# Shaping a minibinder against a Lysinibacillus DUF4241 protein

The target, a DUF4241 domain-containing protein from Lysinibacillus: MKKLKLMLYAPGLVIFDPLTLTNYLEKNNIFENDLLKFFSENEKMGREVISKGCIIPIYEIPELDDYYRLIINPEKENIAIPKENLIFTSIPYPLQVTSGNVIISDISAIIDWDKDYYLNYENLKDESYDNCDSVQLSKNNYSVKITGYCGNNLKSNTEFGYIFHFRTTQILPHFDFTKSIDEYNFVVDPENRRT

The starting minibinder, 79 residues long: MNPENSNPKFRRFMVYREAVRNEDEDRFAELLEEFPFLKKYSRRLYEKFEEQENGGGGRKRLRDTFRKVVRLYRRYLRR

Predicted starting complex, target first:
């Protein structure tokens, strides 16, 4: 289990193995640097890149003057967050991990895409950019559930963020775009949450 | 990944990013005056990176974007 803090400079999160994503982009002759714009303009490919486990996008997360607290749980470990502080758990996202280096970043990674940076992240990372981090995972197919939490009942009631539950699978889960689009509000901070 | 299904803040951020990308000083100033969260975001980046713009060894495109925000915000303050 790994705990991270990320500052969002753009309003969302993305999770990806850069080799998996790069292979998809190259196979489809995608050379644009603004991938978010490209996939919004090419919706069929925008669904495919998610369903093939090349990227997990979580958009509509506000930028704040505070860090989101992220918990990376690649095993079935007990999480010390009380159940009453858990807001939602997502449907499973497919993720294909081919290099083992999984990037977690705000969405600037796909708005200002820089292939060579992410492919060589461990050698090139700049810790002054606190909007990106990585985790090492075994090379496998994964089912990833995302739990949102807000620590209203914790001693520090400003702690909020996400728990990422990584579970290996033989077959990538089918991603249901109708449920994900309509049923999940990923906003967890107390100032911007709506009832 | 369809930004047209996003809330208004996300859509406004994408318009802001286009103004930054093009270094459109007038459009940038309009957006900051109309939307306080964009002003707050721009100020935060300016304060964090105005003295660090030579850092960030391997992330060239993000560094270039942040340099544009720092330049645009500096000019905005001079208005």
């Amino acid at each position: 289990m790994k705990k991270l803090k990320l500052m969002l400079y753009a309003p969302g999160l993305v999770i990806f193995d850069p080799l998996t994503l790069t292979n998809y982009l190259e196979k489809n002759n995608i050379f644009e640097n603004d991938l978010l714009k490209f996939f919004s303009e090419n919706e069929k490919m925008g669904r495919e890149v998610i369903s093939k486990g090349c990227i997990i996008p979580i958009y509509e997360i506000p930028e704040l003057d505070d860090y989101y607290r992220l918990i990376i749980n690649p095993e079935k470990e007990n999480i010390a967050i009380p159940k009453e502080n858990l807001i939602f758990t997502s449907i499973p996202y497919p993720l294909q991990v081919t290099s083992g280096n999984v990037i977690i970043s705000d969405i600037s990674a796909i708005i200002d895409w820089d292939k060579d940076y992410y492919l060589n992240y461990e050698n090139l990372k700049d810790e002054s950019y606190d909007n990106c981090d990585s985790v090492q995972l075994s090379k496998n197919n994964y089912s990833v559930k995302i739990t949102g939490y807000c620590g209203n009942n914790l001693k520090s009631n400003t702690e909020f963020g996400y728990i990422f539950h990584f579970r290996t699978t033989q077959i990538l889960p089918h991603f249901d775009f109708t449920k994900s689009i309509d049923e999940y509000n990923f906003v967890v901070d107390p100032e911007n949450r709506r009832t | 990944m369809n930004p047209e299904n996003s809330n208004p803040k996300f859509r406004r951020f994408m318009v802001y990013r286009e103004a930054v990308r093009n270094e459109d000083e007038d459009r940038f100033a309009e957006l900051l005056e109309e939307f306080p969260f964009l002003k707050k975001y721009s100020r935060r980046l300016y304060e964090k990176f105005e003295e660090q713009e030579n850092g960030g060894g391997g992330r060239k495109r993000l560094r270039d974007t942040f340099r544009k925000v720092v330049r645009l915000y500096r000019r905005y303050l001079r208005r």

The site combines nonpolar target residues, including Pro11, Leu36 and Ile111, with the rings of Tyr9 and Tyr129 and scattered acidic side chains. The binder meets it with its N-terminal tail, helices 1, 3 and 4, and the loop before helix 4.

All structures and binding effects described here are computed estimates, untested in the laboratory. Substitutions are always in the binder, and each mutant is built on and compared with the current lead, initially the starting design.

## Helices 1 and 3 and the loop before helix 4

Lys48His/Arg61Gln gives a predicted loss. Binder Lys48 pairs with target Asp130, and binder Arg61 with target Asp114. Shorter, largely uncharged replacements would probably forfeit both salt bridges, but the mutant cannot be placed reliably on the target.

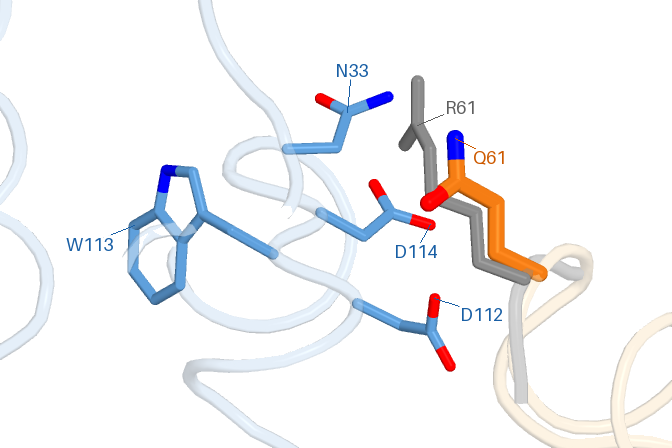
Arg61Gln, with the old side chain in gray, the new one in orange, and target Asn33, Asp112, Trp113 and Asp114 in blue. In every panel, a dashed line is a polar contact in that particular model; the text follows the consensus of the predictions, so the two can differ.

Phe13Tyr/Arg44Tyr also brings a predicted loss. Binder Phe13 rests on target Ala10 and Pro11, while binder Arg44 pairs with target Asp65 and hydrogen-bonds to the backbone of Leu8 and Leu64. The new contacts are uncertain, and either the hydroxyl at 13 or the missing charge at 44 could be responsible.

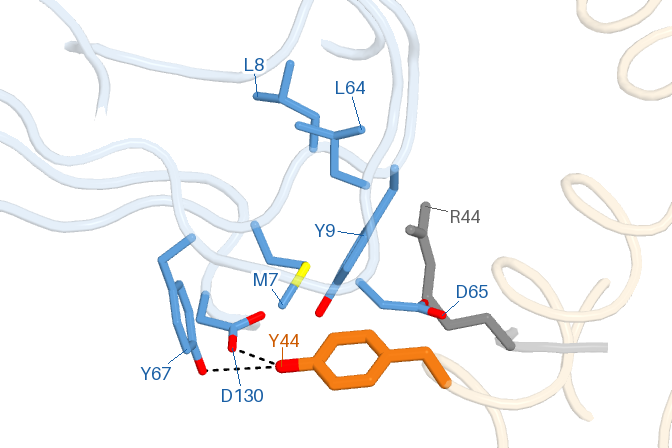
Arg44Tyr beside target Leu8, Tyr9, Leu64 and Asp65.

For Phe10Ile/Arg44Asn, the result is a predicted loss. Binder Phe10 lies against target Leu36, Tyr59 and Ile107. Isoleucine keeps its nonpolar character, whereas asparagine lacks arginine's reach and charge. No dependable pose emerges, and the two effects cannot be separated.

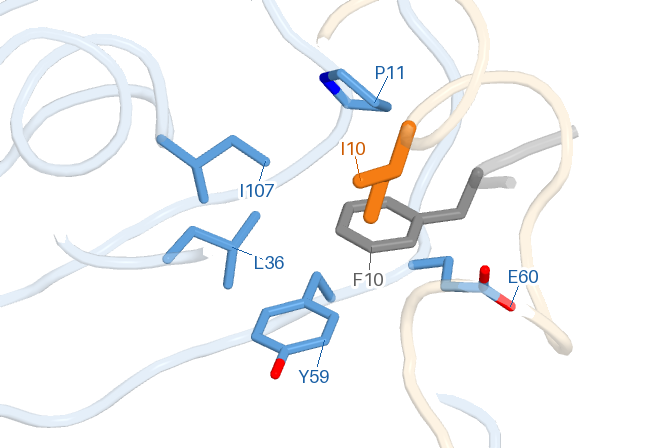
Phe10Ile among target Pro11, Leu36, Tyr59 and Ile107.

Arg44Leu alone produces a predicted loss. Although the mutant's placement is unclear, a leucine side chain can neither hydrogen-bond to the target backbone nor pair with target Asp65, suggesting that arginine's polar tip matters here.

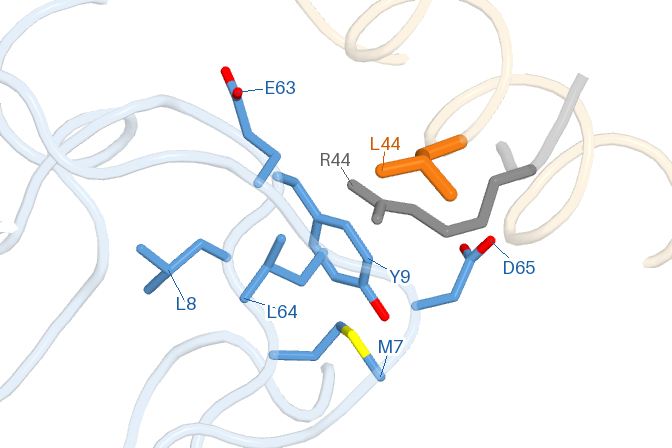
Arg44Leu near target Leu8, Glu63, Leu64 and Asp65.

Phe13Val/Arg44Met causes a large predicted loss and yields no trustworthy complex. Methionine is long but uncharged, and valine offers target Ala10 and Pro11 less surface than a ring. Poorer packing may therefore compound the removal of arginine.

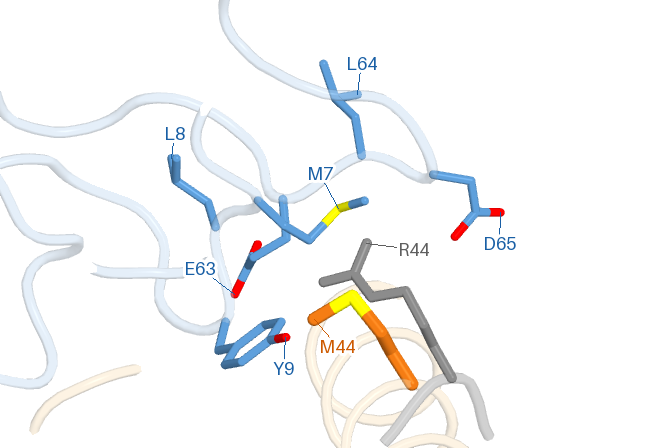
Arg44Met near target Leu8, Glu63, Leu64 and Asp65.

With Phe10Trp/Arg61Ser comes a predicted loss. Tryptophan may crowd target Leu36 and Tyr59, while serine cannot keep the salt bridge to target Asp114. The modelled arrangement is too uncertain to decide, and the starting design remains the current lead.

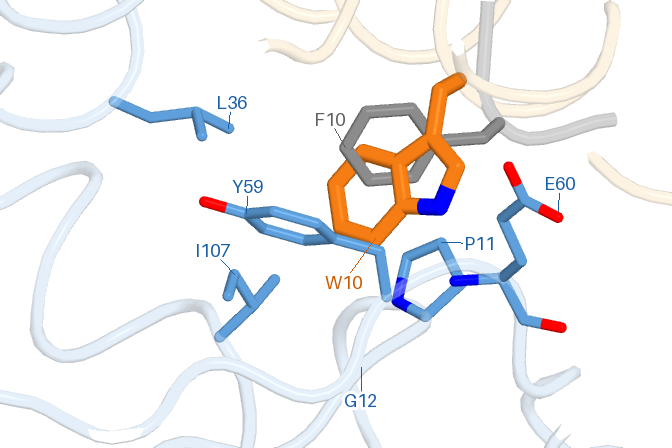
Phe10Trp among target Pro11, Leu36, Tyr59 and Ile107.

## The N-terminal tail and the charged contacts

Asn2Met gives a predicted gain. Asparagine hydrogen-bonds to target Glu43, whereas methionine settles against target Leu36 and Ser40. Covering this partly nonpolar surface is plausibly worth more than a hydrogen bond that water can also supply. This mutant becomes the current lead.

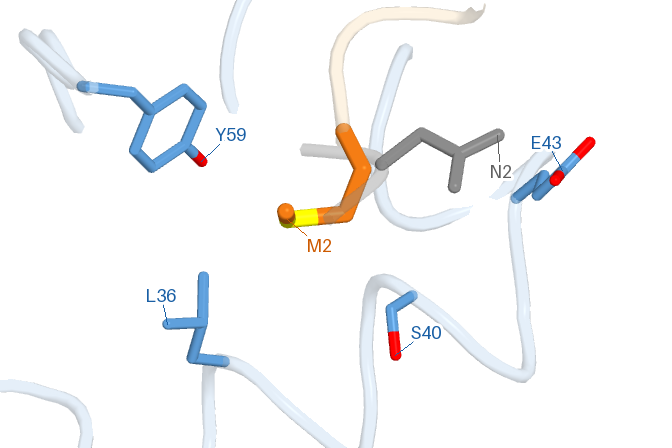
Asn2Met with target Leu36, Ser40, Glu43 and Tyr59.

Arg61Ala results in a predicted loss. In the current lead, the arginine lies along target Asp112 and Asp114 and hydrogen-bonds to the backbone of Trp113. Alanine retains only the Asp112 contact, so it is probably too short to engage this acidic loop fully.

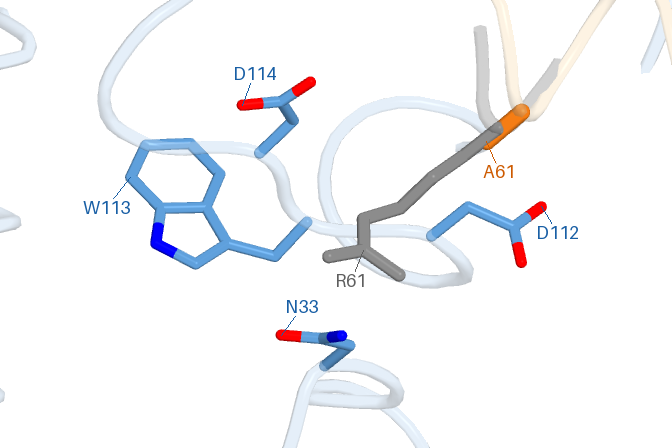
Arg61Ala beside target Asn33, Asp112, Trp113 and Asp114.

Ser6Asn/Lys40Tyr leads to a large predicted loss, with no reliable placement. Binder Ser6 has no persistent partner in the current lead, but binder Lys40 forms salt bridges with target Asp65 and Glu191. Removing that charge is a plausible cause, although neither substitution is tested alone.

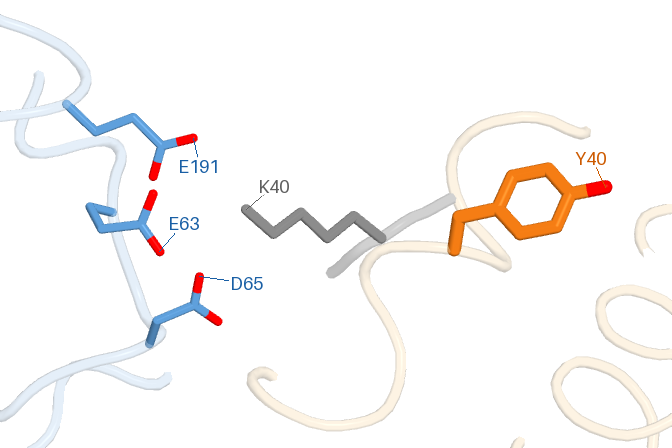
Lys40Tyr, laid onto the earlier design's pose, near target Glu63, Asp65 and Glu191.

The charge reversal Arg21Glu carries a large predicted loss. Binder Arg21 forms a salt bridge with target Asp34. The mutant's geometry is unresolved, but glutamate would be expected to turn that attraction into repulsion.

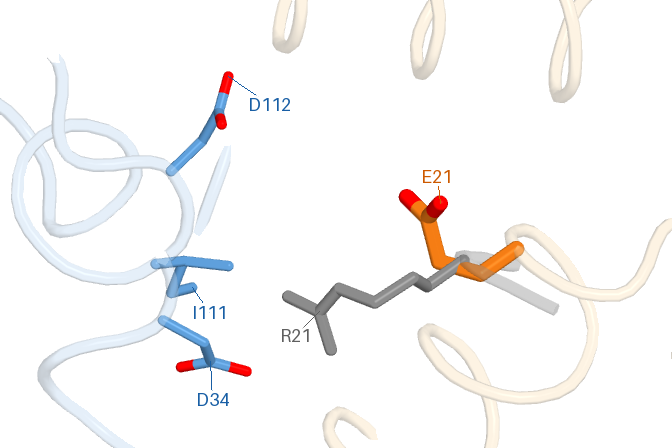
Arg21Glu with target Asp34, Ile111 and Asp112.

## The nonpolar faces and the neighbouring loop

Phe10Asp shows a large predicted loss. The current lead's phenylalanine touches target Tyr59 and Ile107, while the mutant has no credible pose. Burying a carboxylate among these side chains would probably strip away its water with little compensation.

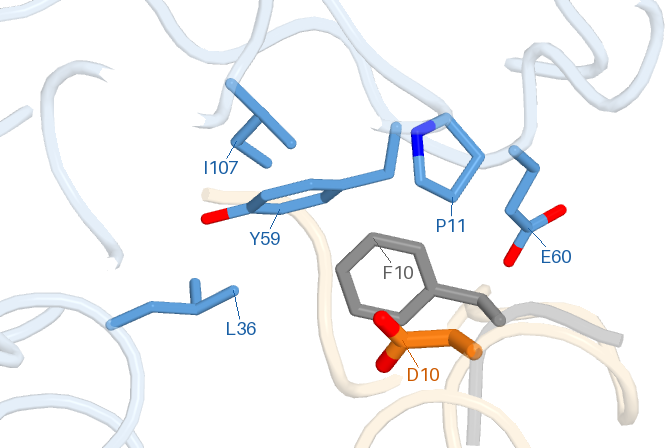
Phe10Asp, laid onto the earlier design's pose, among target Pro11, Leu36, Tyr59 and Ile107.

Phe49Val/Phe66Gln delivers a large predicted gain. Both phenylalanines press against target Tyr9 and Tyr129. Valine keeps the Tyr129 contact, and glutamine only grazes target Tyr9, Ser108 and Asn131. The binder shifts, bringing its Tyr41 against target Leu8 and Ala10 while giving up salt bridges from its Arg17 to target Asp112 and its Lys40 to target Asp65. Less bulk may let it seat more comfortably, although the credit belongs to the pair. Both substitutions are carried forward.

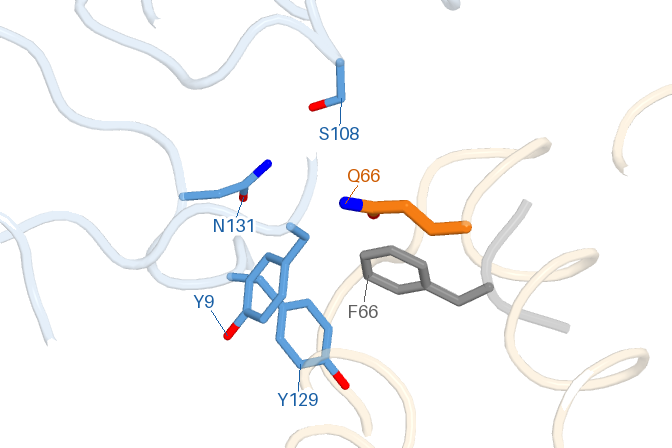
Phe66Gln beside target Tyr9, Ser108, Tyr129 and Asn131.

Asn5Phe/Phe13Tyr incurs a large predicted loss. Binder Asn5 has no stable contact, whereas phenylalanine enters a target patch that includes Leu36, Phe39, Val49 and Ile50. However, the pose shifts, binder Met1 leaves target Phe39, Ile50 and Ile110, and the ring at 13 leaves target Ile107. The new packing may simply displace useful old packing, though the contacts do not explain so large a loss.

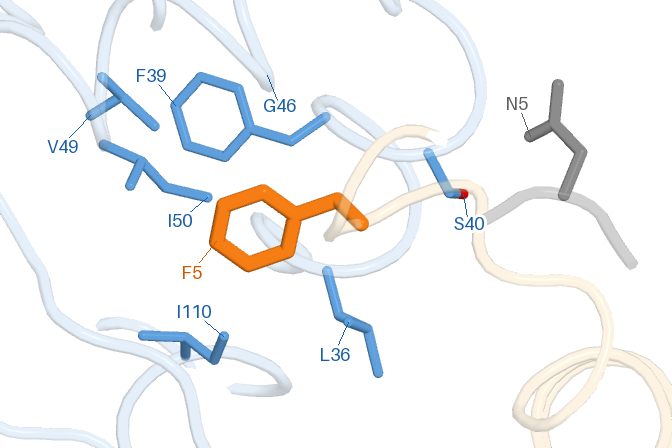
Asn5Phe, with the old binder laid onto the new pose, among target Leu36, Phe39, Val49 and Ile50.

For Phe10Pro/Arg61Asn, the outcome is a large predicted loss without a well-defined complex. Binder Phe10 now touches target Leu36, and binder Arg61 pairs with target Glu127. Proline may distort helix 1, and asparagine cannot preserve the salt bridge.

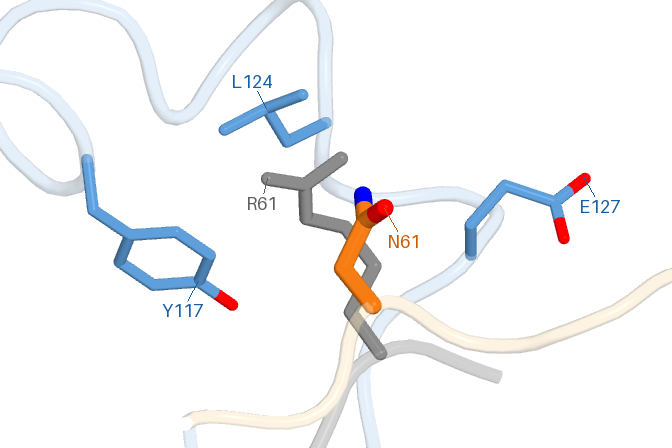
Arg61Asn near target Tyr117, Leu124 and Glu127.

Phe10Ile/Arg63Tyr yields a predicted gain and becomes the current lead. Position 10 trades target Leu36 for Pro11 and Tyr59, suitable partners for a branched nonpolar side chain. Tyrosine at 63 keeps arginine's packing with target Asp112 and Tyr118 and its hydrogen bond to Tyr118, loses the bond to the Asp112 backbone, and adds contact with target Ser108. Either substitution could drive the gain. Isoleucine's acceptance here hints that Arg44Asn was the problem in Phe10Ile/Arg44Asn, although the surrounding sequence differs.

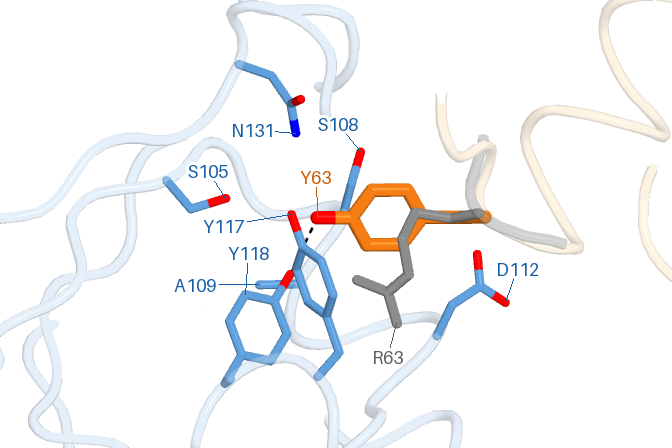
Arg63Tyr among target Ser108, Asp112, Tyr117 and Tyr118.

## The tail and the polar rim

Glu4Ala/Arg17Val leaves predicted binding essentially unchanged. Alanine touches target Tyr59, where glutamate has no regular partner. Valine stays on target Ile111 but gives up arginine's salt bridge to target Asp34, which binder Arg21 now contacts. These changes may offset one another, and neither substitution is kept.

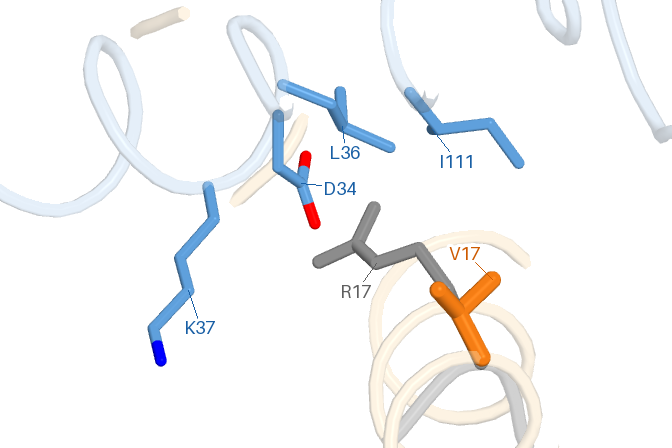
Arg17Val beside target Asp34, Leu36, Lys37 and Ile111.

Pro3Met/Lys60Leu registers a predicted loss. Proline only brushes the target, and methionine finds no lasting contact. Binder Lys60 runs along target Glu127, Ser128 and Tyr129 and hydrogen-bonds to the Ser128 backbone, whereas leucine reaches only Tyr129. A smaller footprint on this loop may be responsible, as may a more flexible tail.

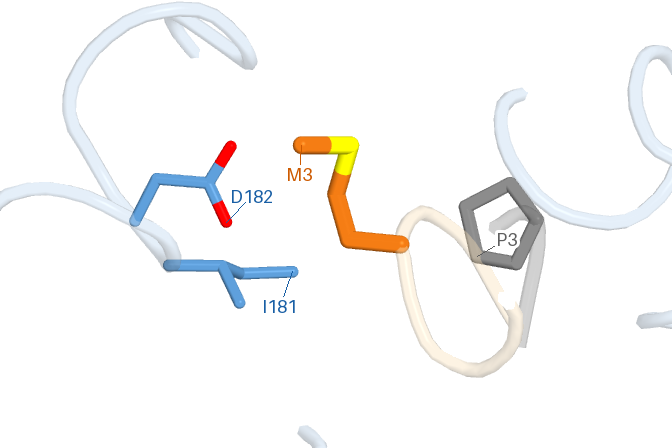
Pro3Met, with the old binder laid onto the new pose, near target Ile181 and Asp182.

Asn7Leu gives a predicted loss. Asparagine hydrogen-bonds to target Glu60, while leucine has no consistent partner. New contacts elsewhere, including a salt bridge from binder Arg11 to target Asp182, apparently fail to compensate.

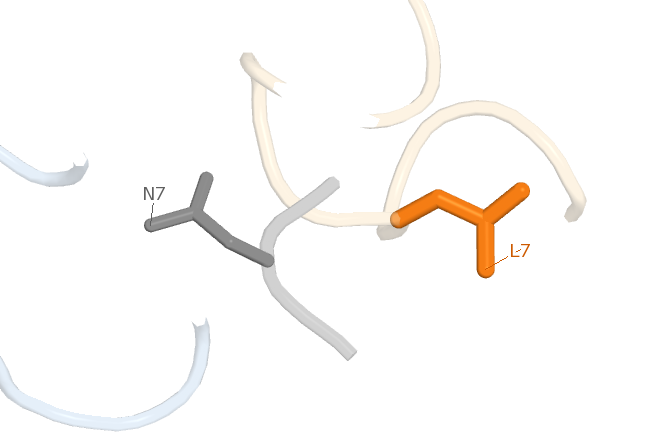
Asn7Leu, with the old binder laid onto the new pose and no target residue close enough to draw.

## The interface as a whole

The best design carries Asn2Met/Phe10Ile/Phe49Val/Arg63Tyr/Phe66Gln. It shows a large predicted gain over the start, and its interface is modelled with confidence.

Its sequence is: MMPENSNPKIRRFMVYREAVRNEDEDRFAELLEEFPFLKKYSRRLYEKVEEQENGGGGRKRLYDTQRKVVRLYRRYLRR

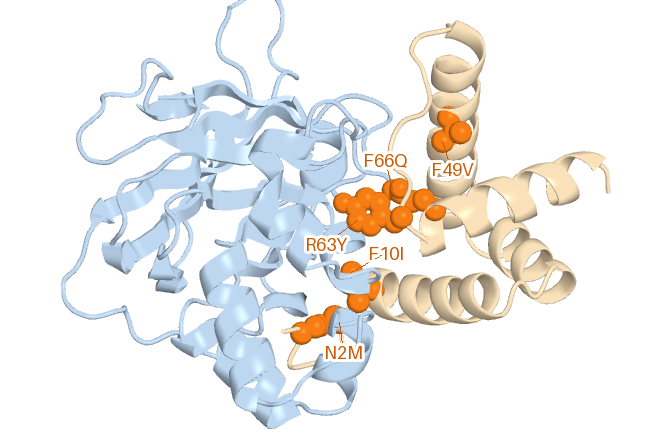
The final complex, with the target in pale blue, the binder in pale orange, and side chains that differ from the start as orange spheres.

The predictions favor a nonpolar face on helix 1, with binder Ile10, Phe13 and Met14 covering target Pro11, Leu36, Tyr59, Ile107 and Ile111. Binder Tyr41 and Leu45 cover target Tyr9, and binder Tyr63 offers target Tyr118 both packing and a hydrogen bond. Valine and glutamine at binder positions 49 and 66 are jointly preferred to two phenylalanines. In the binder's tail, hydrogen-bonding Asn7 is favored, as is Met2, although the latter has no steady contact in the final model.

Around this packing, the predictions favor long, positive side chains facing the target's acids. Single substitutions support binder Arg21, Arg44 and Arg61, though all were tested before the pose shifted, and Arg21 ends up near the like charge of target Lys37. Support for binder Lys40, Lys48 and Lys60 comes only from double mutants. The changes to avoid, on these predictions, are an acid at binder position 10 or 21, removal of arginine at 44 or 61, and leucine in place of the hydrogen bond donor at 7.